User: What surface does this minibinder cover on its target, a hemerythrin-like domain-containing protein from Paenibacillus?

Target: MTAYLGPAWRRLTEEHRSLGDMVYTLEAKVRAAGMDRGGRRSFPEWVLDDLHRSAAALRAELDLHSLWETKDLFPWLMELFPTPEGHIIVTSLWMLEKEHELADEFFDSFFREVGDLKAGRRGAALTRVLEDLMQAVRLVREHLEAEEDLLLPLMQESLQLAGEQG

Starting binder: MRSAKLLRRLVRFQYRYFGRYRKYLKRDSVKKSYAKFFVKFARKFIEALEEAVDSLPDDSEEARELRKYFYKSKKKLRKILDEMEEAIR

The two are predicted to dock like this:
């Protein structure tokens, strides 16, 4: 039981730091693009391509992180806590998994809107593209914070439970 | 004692989560299918939380305080969920 904790703690915190850096960088890019283009009617394609590339990279890393959590971390945590706490923990972890799905929906919406802008389709709006991406980025940041607020204390509690049994 | 502390953390975590998701559900970019799915599971979460809180022993001061806090908040949380369900219909 506790042999998994050290590696899991390191992986969780390292991946959150890496994702947090990507979130910070992407958020800064979105803000800069909005400030430069707020009074302009056009958006250089290289800016859209950079935002698209950065968002795709963040999503890919988030998906890998979420897969590890779902396949390895969350099942391990769920085994450590009997009822009644176990029911709440399972529900809490399920909501984190659903938040990953919501983040994917925001990214999918952004990717479609970038395609629409590049194709010149009616209804495409630069402000909506930037707003959708900013919402996705903020959701990811808040998601990472919520995971740390829940998972780290649970992992620390697992040490005390193991010590009391052992 | 340890169970009450952990459950208090879980109650606080979930209260923050409802506040976050209520904000997201008001945004135009959130799909109704996700909103409906979230509300359904948020109700199941309130039920699970109530079950956990009700299972705590009565002779613990922390358990009594958590129970009081939960039931005081329960009506507000259900009202919020009802409003959210109305908004996504």
């Amino acid at each position: 039981m506790t042999a998994y904790l050290g590696p899991a703690w390191r992986r969780l915190t390292e991946e959150h730091r890496s994702l947090g850096d990507m979130v910070y960088t992407l958020e800064a890019k979105v803000r800069a693009a909005g400030m430069d283009r707020g009074g302009r009617r056009s958006f250089p394609e290289w800016v859209l391509d950079d935002l698209h590339r950065s968002a795709a990279a963040l999503r890919a890393e988030l998906d890998l992180h979420s897969l590890w959590e779902t396949k390895d971390l969350f099942p391990w945590l769920m085994e450590l806590f009997p009822t009644p706490e176990g029911h709440i923990i399972v529900t809490s972890l399920w909501m984190l998994e659903k938040e990953h799905e919501l983040a994917d929906e925001f990214f999918d919406s952004f990717f479609r809107e970038v395609g629409d802008l590049k194709a010149g389709r009616r209804g495409a709006a630069l402000t909506r593209v930037l707003e959708d991406l900013m919402q996705a980025v903020r959701l990811v940041r808040e998601h990472l914070e919520a995971e740390e607020d829940l998972l780290l204390p649970l992992m620390q509690e697992s040490l005390q439970l193991a010590g009391e049994q052992g | 004692m340890r169970s009450a502390k952990l459950l208090r953390r879980l109650v606080r975590f979930q209260y923050r989560y409802f506040g976050r998701y209520r904000k997201y559900l008001k945004r135009d970019s959130v799909k109704k299918s996700y909103a409906k799915f979230f509300v359904k599971f948020a109700r199941k979460f309130i039920e699970a939380l109530e079950e956990a809180v009700d299972s705590l022993p009565d002779d613990s001061e922390e358990a009594r305080e958590l129970r009081k806090y939960f039931y005081k908040s329960k009506k507000k949380l259900r009202k919020i969920l009802d409003e959210m369900e109305e908004a996504i219909r």

Model: It covers a mostly helical face, where the target's hydrophobic Ile88, Ile89, Trp94, Met95 and Leu102 lie among polar residues such as Ser92, Glu99, Glu142 and Asp149. Two binder helices and their connecting loop rest against it. All structures and binding effects here are predictions and may be mistaken. Each mutant is compared with its parent, the best design so far.

User: What does R16K+F45Q do?

Model: The binder's Arg16, in helix 1, forms a salt bridge with target Asp149, while Phe45, in helix 2, lies against target Ile88 and Thr91. By the model, this mutant is far more likely to bind, and it becomes the parent. Lys16 keeps the bridge. Gln45 keeps both contacts and adds hydrogen bonds to the target's Ser92 and Ile88 backbone. Satisfying those polar groups may help, though neither mutation is tested alone.

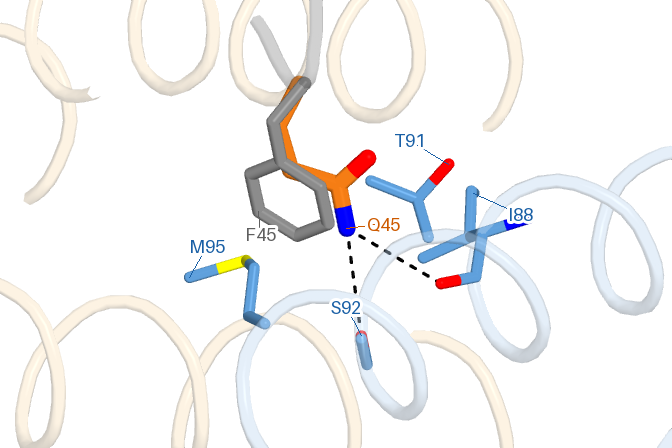
F45Q beside target Ile88, Thr91, Ser92 and Met95, with the old side chain gray, the new one orange and target residues blue. Here and below, any dashes link polar atoms that lie close in one sampled model; the text counts only contacts that most of the models share.

User: And F13Y?

Model: Phe13, in helix 1, touches the target's Ser92, Ala146 and Leu150. The model finds binding far less likely. Tyr13 trades the Ser92 contact for target Asp149, so perhaps the added hydroxyl keeps the ring from sitting as it does in this parent.

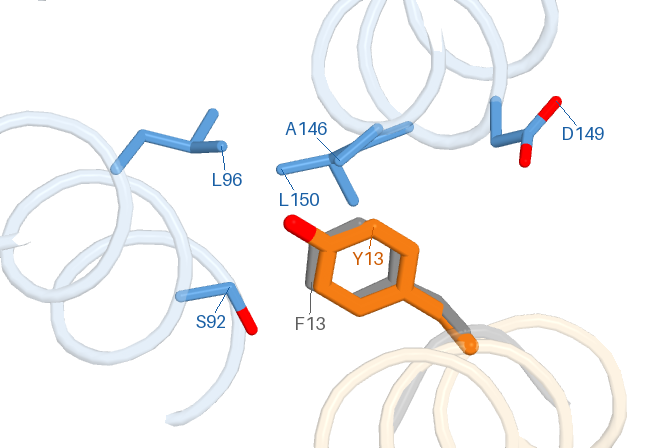
F13Y among target Ser92, Ala146, Asp149 and Leu150.

User: What about L10F+R27K?

Model: Leu10, in helix 1, rests on target Ile88 and Ile89, and the loop's Arg27 on target Gln135. Predicted binding becomes much less likely. Lys27 keeps its contact, while Phe10 also reaches target Ser92 and Leu150. The binder's Gln14 and Gln45 each lose a hydrogen bond, which suggests crowding by the ring, although either mutation could be responsible.

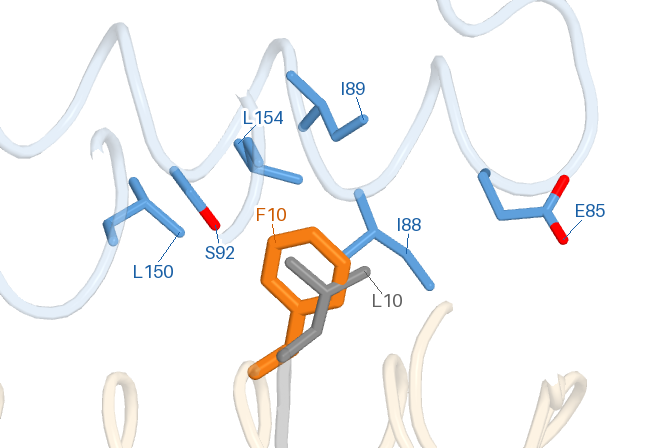
L10F near target Ile88, Ile89, Ser92 and Leu150.

User: How does V30A fare?

Model: Val30, in the loop, contacts target Leu102 and Phe106. The mutant is more likely to bind, by the model, and is the new parent. Ala30 has no stable contact, but binder Arg27 gains a salt bridge to target Glu142, and binder Lys31 meets Leu102. A smaller side chain may let the loop settle differently.

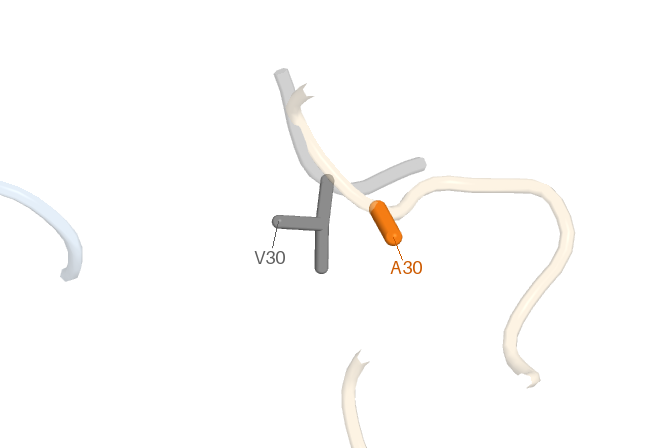
V30A, with the old binder overlaid on the new pose and no target residue near enough to draw.

User: What happens with F13Y+Y34F?

Model: Phe13 now touches target Ala146, Asp149 and Leu150, and Tyr34, in helix 2, touches target Lys98, Glu99 and Leu102. The model rates this pair more likely to bind, so both are carried forward. Tyr13 keeps the same neighbors, Phe34 exchanges Glu99 for target Met95, and binder Tyr17 gains a hydrogen bond to Glu99. A plain ring may suit that hydrophobic spot. Since F13Y alone hurts the earlier parent, either Y34F compensates or the V30A background accommodates it.

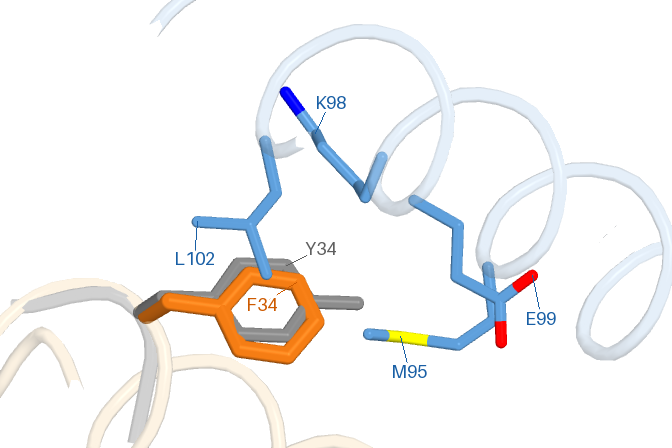
Y34F beside target Met95, Lys98, Glu99 and Leu102.

User: And D28Y?

Model: The loop's Asp28 has no lasting contact with the target. Binding is less likely in the model, so the parent stays. Tyr28 reaches target Leu102, Phe106 and Leu139, but hydrogen bonds from binder Tyr21 to target Glu99 and binder Ser29 to target Gln135 disappear. The new packing may not repay the disturbance.

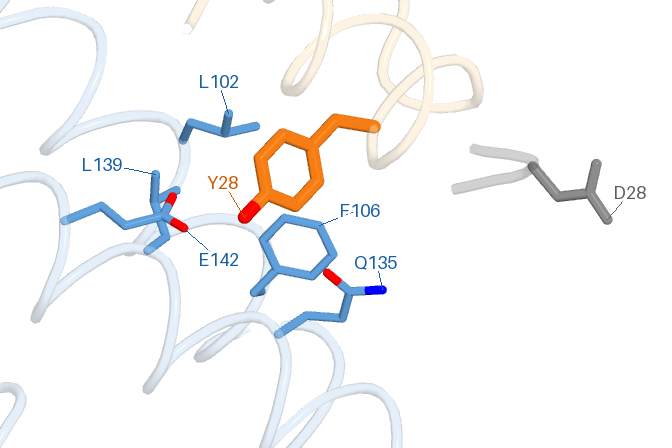
D28Y near target Leu102, Phe106 and Leu139, with the old binder overlaid on the new pose.

User: What does F37L do?

Model: Phe37, in helix 2, makes no consistent target contact. The mutant is predicted to be far less likely to bind. Leu37 grazes target Trp94, while binder Tyr17 moves from target Met95 and its Glu99 hydrogen bond toward Asp149. The phenylalanine may support the binder's own packing.

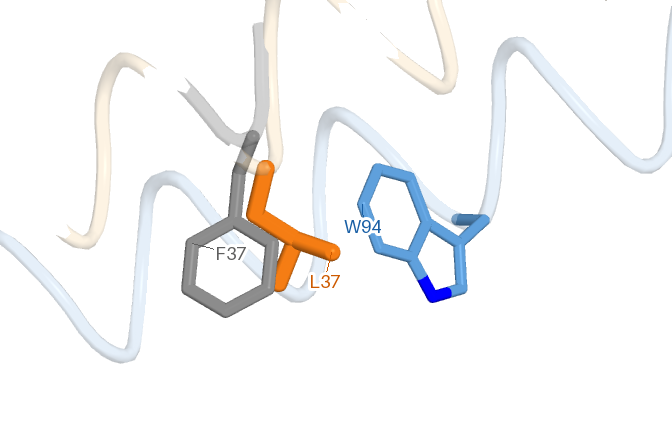
F37L next to target Trp94.

User: How about R9H+D28Y?

Model: Arg9, in helix 1, leans on target Pro153, and Asp28 has no steady partner. This pair is less likely to bind, by the model. His9 keeps Pro153 and hydrogen-bonds to the target's Asp149 backbone, while Tyr28 touches target Leu102. Binder Ser29 again lets go of target Gln135, so D28Y could account for the decline.

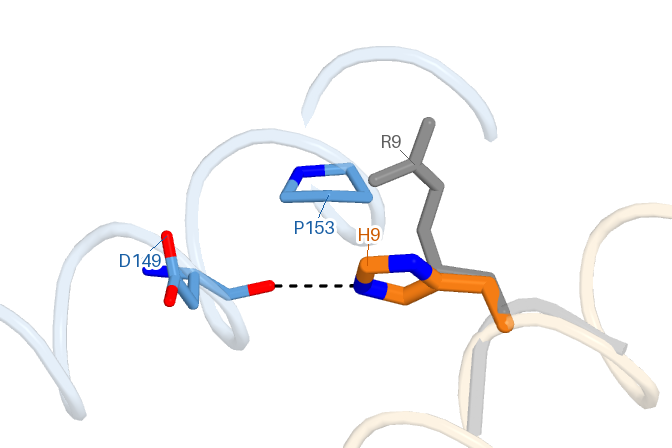
R9H beside target Asp149 and Pro153.

User: And Y24S+A52L?

Model: Tyr24, in helix 1, covers target Leu102, and Ala52, in helix 2, meets target Pro84. The model makes binding far less likely. Ser24 hydrogen-bonds to target Glu142 instead, Leu52 adds target Ile88, and binder Arg20 loses its bond to the Glu142 backbone. Losing the aromatic cover may be costly, but this pair cannot separate the two effects.

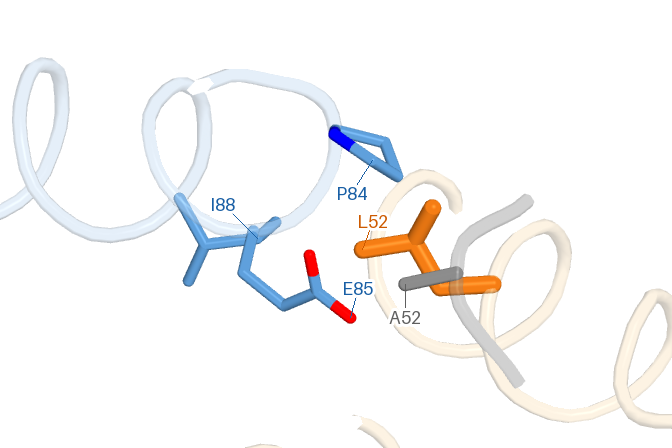
A52L near target Pro84, Glu85 and Ile88.

User: What about F38Y?

Model: Phe38, in helix 2, sits against target Met95. Modelled binding is less likely. Tyr38 holds that contact, but binder Tyr17 leaves target Met95 and Glu99 for Asp149. The hydroxyl may unsettle the aromatic cluster around the methionine.

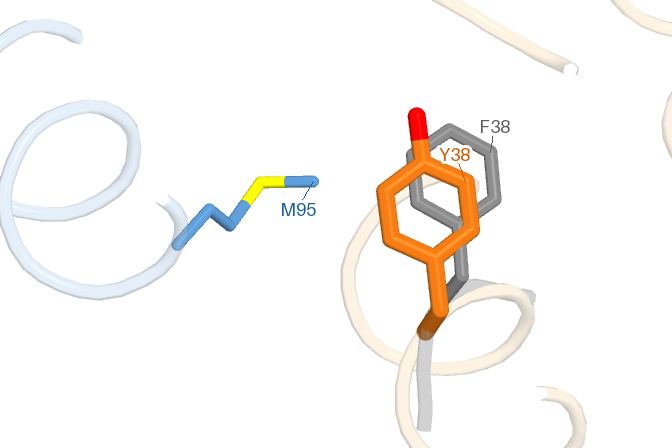
F38Y against target Met95.

User: How does K5R fare?

Model: Lys5, in helix 1, only brushes target Glu157 and Gln160. The mutant is about as likely to bind as the parent, by the model, and is not kept. Arg5 forms a salt bridge with Glu157 and rests on Gln160. Such contacts at the rim probably gain little over contact with water.

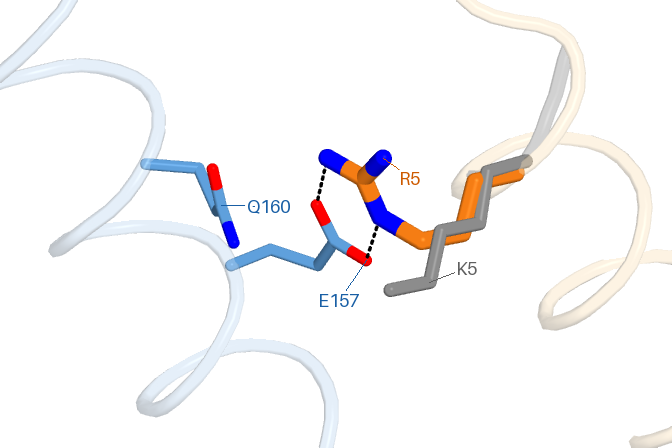
K5R beside target Glu157 and Gln160.

User: And D28Y+A52L?

Model: Asp28 lacks a regular contact, and Ala52 touches target Pro84. The prediction is that binding is less likely. Tyr28 meets target Phe106 and Gln135, Leu52 adds target Glu85 and Ile88, and binder Ser29 again loses Gln135. This resembles D28Y alone, hinting that Y24S is the more damaging half of Y24S+A52L.

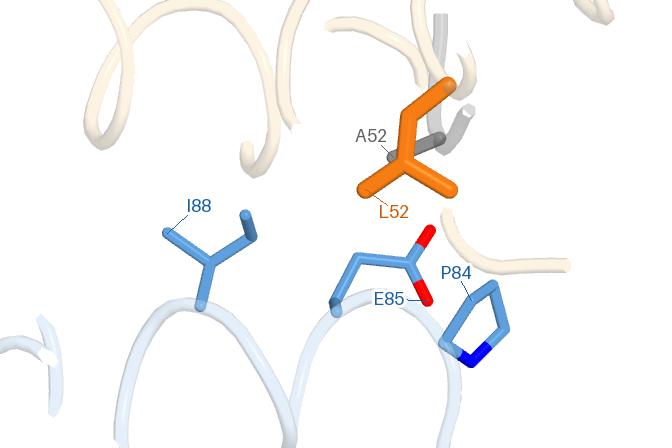
A52L with target Pro84, Glu85 and Ile88.

User: What happens with R9H+F37L?

Model: Arg9 contacts target Pro153, while Phe37 has no steady target partner. By the model, the mutant is far less likely to bind. His9 again bonds to the target's Asp149 backbone, and Leu37 meets target Trp94. Binder Tyr17 leaves target Met95 as it does with F37L alone, which may be enough to explain the drop.

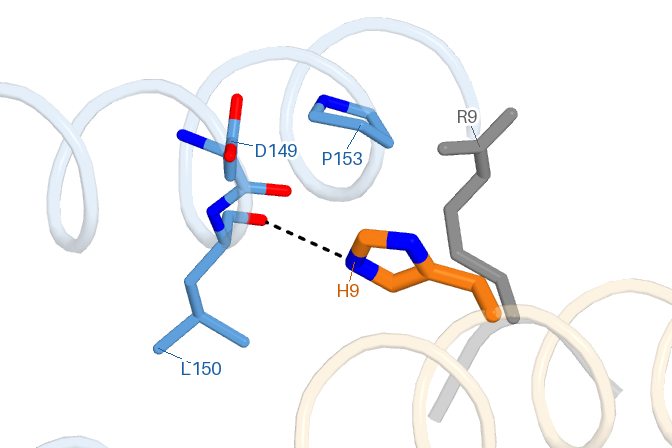
R9H near target Asp149, Leu150 and Pro153.

User: What does F41I do?

Model: Phe41, in helix 2, spans target Thr91, Trp94 and Met95. Binding comes out far less likely in the model. Ile41 retains Thr91 and Met95 but misses Trp94, suggesting that a shorter, branched side chain cannot replace the ring against tryptophan.

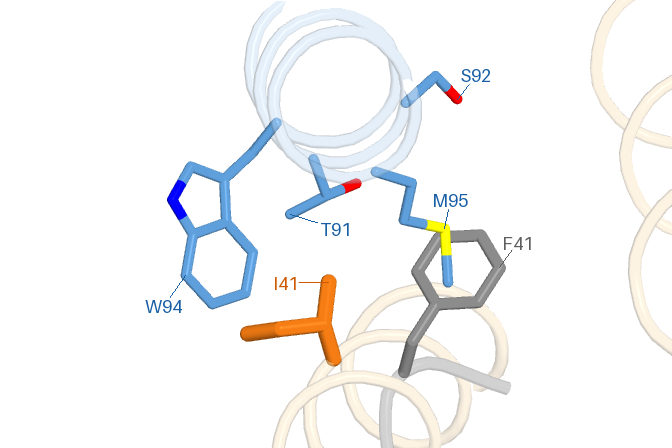
F41I among target Thr91, Ser92, Trp94 and Met95.

User: How about F37L+R89K?

Model: Neither Phe37 nor the binder's C-terminal Arg89 holds a target contact. The model judges this mutant much less likely to bind. Leu37 touches target Trp94 and Lys98, and Lys89 stays unengaged. Every mutant containing F37L drops sharply, which points to an indirect role for the ring that target contacts do not explain.

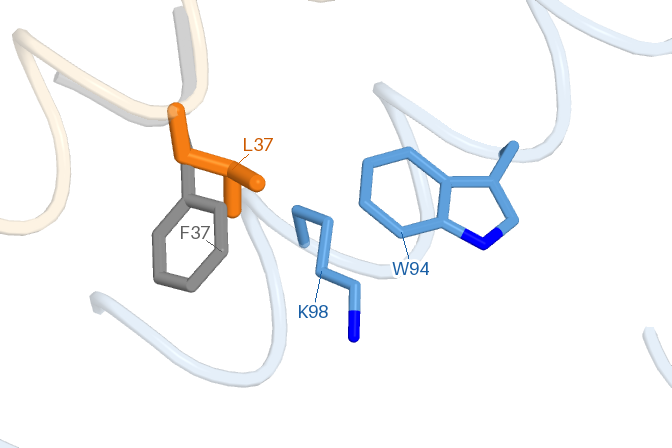
F37L beside target Trp94 and Lys98.

User: And R9N+R20K?

Model: Arg9 lies on target Pro153. Arg20, also in helix 1, forms a salt bridge with target Glu99 and a hydrogen bond to the target's Glu142 backbone. The pair is far less likely to bind, by the model. Asn9 only skims Pro153, and Lys20 hardly reaches target Glu142, Glu145 and Ala146. Lysine probably cannot bridge two sites as arginine's broad tip does, though R9N may contribute.

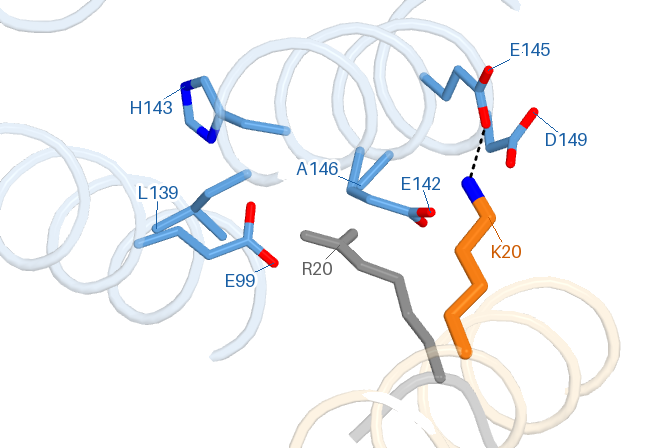
R20K near target Glu99, Glu142, Glu145 and Ala146.

User: What about L10N+F38E?

Model: Leu10 nestles against target Glu85, Ile88 and Ile89, and Phe38 against target Met95. Predicted binding is far less likely, and the binder shifts. Asn10 hydrogen-bonds to target Thr91 and Ser92. Glu38 pairs with target Lys98 but lies near the target's like-charged Glu101. These polar contacts seem a poor exchange for two hydrophobic anchors.

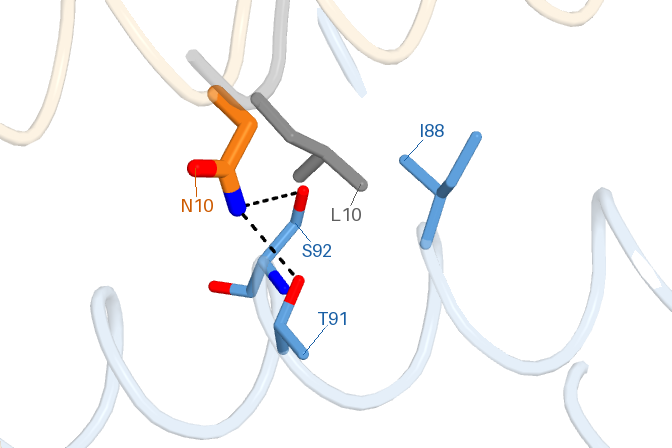
L10N near target Ile88, Thr91 and Ser92, with the old binder overlaid on the new pose.

User: How does R2F+R20P fare?

Model: Arg2, early in helix 1, has no stable contact in this parent, while Arg20 links target Glu99 and Glu142. The model finds the mutant far less likely to bind. In a shifted pose, Phe2 lies on target Phe81, Glu85, Ile88 and Ile89, and Pro20 makes no lasting contact. Proline removes the salt bridge and may kink the helix, although its effect is not isolated.

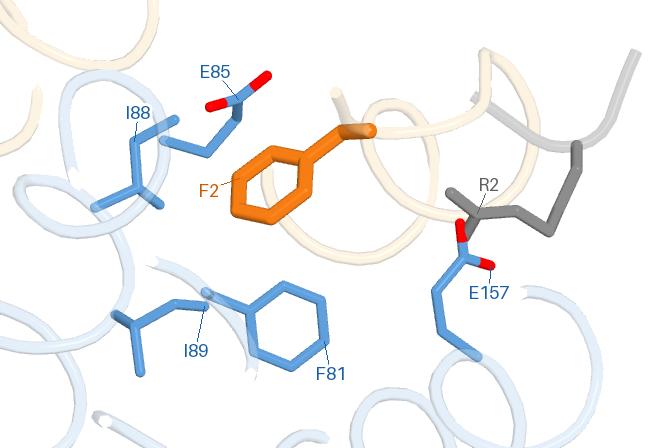
R2F near target Phe81, Glu85, Ile88 and Ile89, with the old binder overlaid on the new pose.

User: Which design comes out best overall?

Model: It is the parent carrying F13Y+R16K+V30A+Y34F+F45Q. By the model, it is far more likely to bind than the starting design, and its interface is confidently predicted.

Final binder: MRSAKLLRRLVRYQYKYFGRYRKYLKRDSAKKSFAKFFVKFARKQIEALEEAVDSLPDDSEEARELRKYFYKSKKKLRKILDEMEEAIR

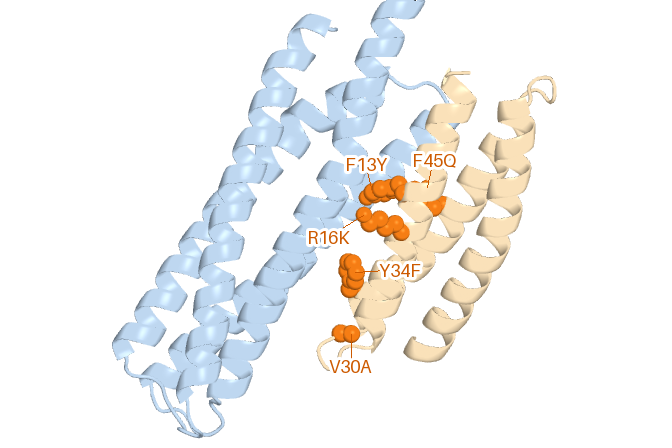
The final complex, with the target pale blue, the binder pale orange and side chains that differ from the start as orange spheres.

User: What does this target want from a binder?

Model: The predictions favor hydrophobic anchors with well-placed polar partners around them. The binder's Leu10 covers target Ile88 and Ile89, and its phenylalanines at 34, 38 and 41 surround target Met95, with Phe41 also reaching target Trp94. Binder Tyr24 covers target Leu102, and an aromatic ring at binder position 13 lies over target Ala146 and Leu150, with tyrosine's suitability depending on context.

Among polar contacts, the favored design has Gln14 and Gln45 bonding to target Ser92, Lys16 pairing with target Asp149, and Tyr17, Tyr21 and Arg20 converging on target Glu99. The binder's small Ala30 and aromatic Phe37 are preferred even without steady target contacts.

The predictions disfavor leucine at binder position 37, isoleucine at 41 and tyrosine at 28 or 38. Replacing Leu10, Arg20 or Tyr24 also looks risky, although that evidence comes only from paired mutations. Extra contacts are best avoided when they displace existing hydrogen bonds or disturb the rings around the target's Met95.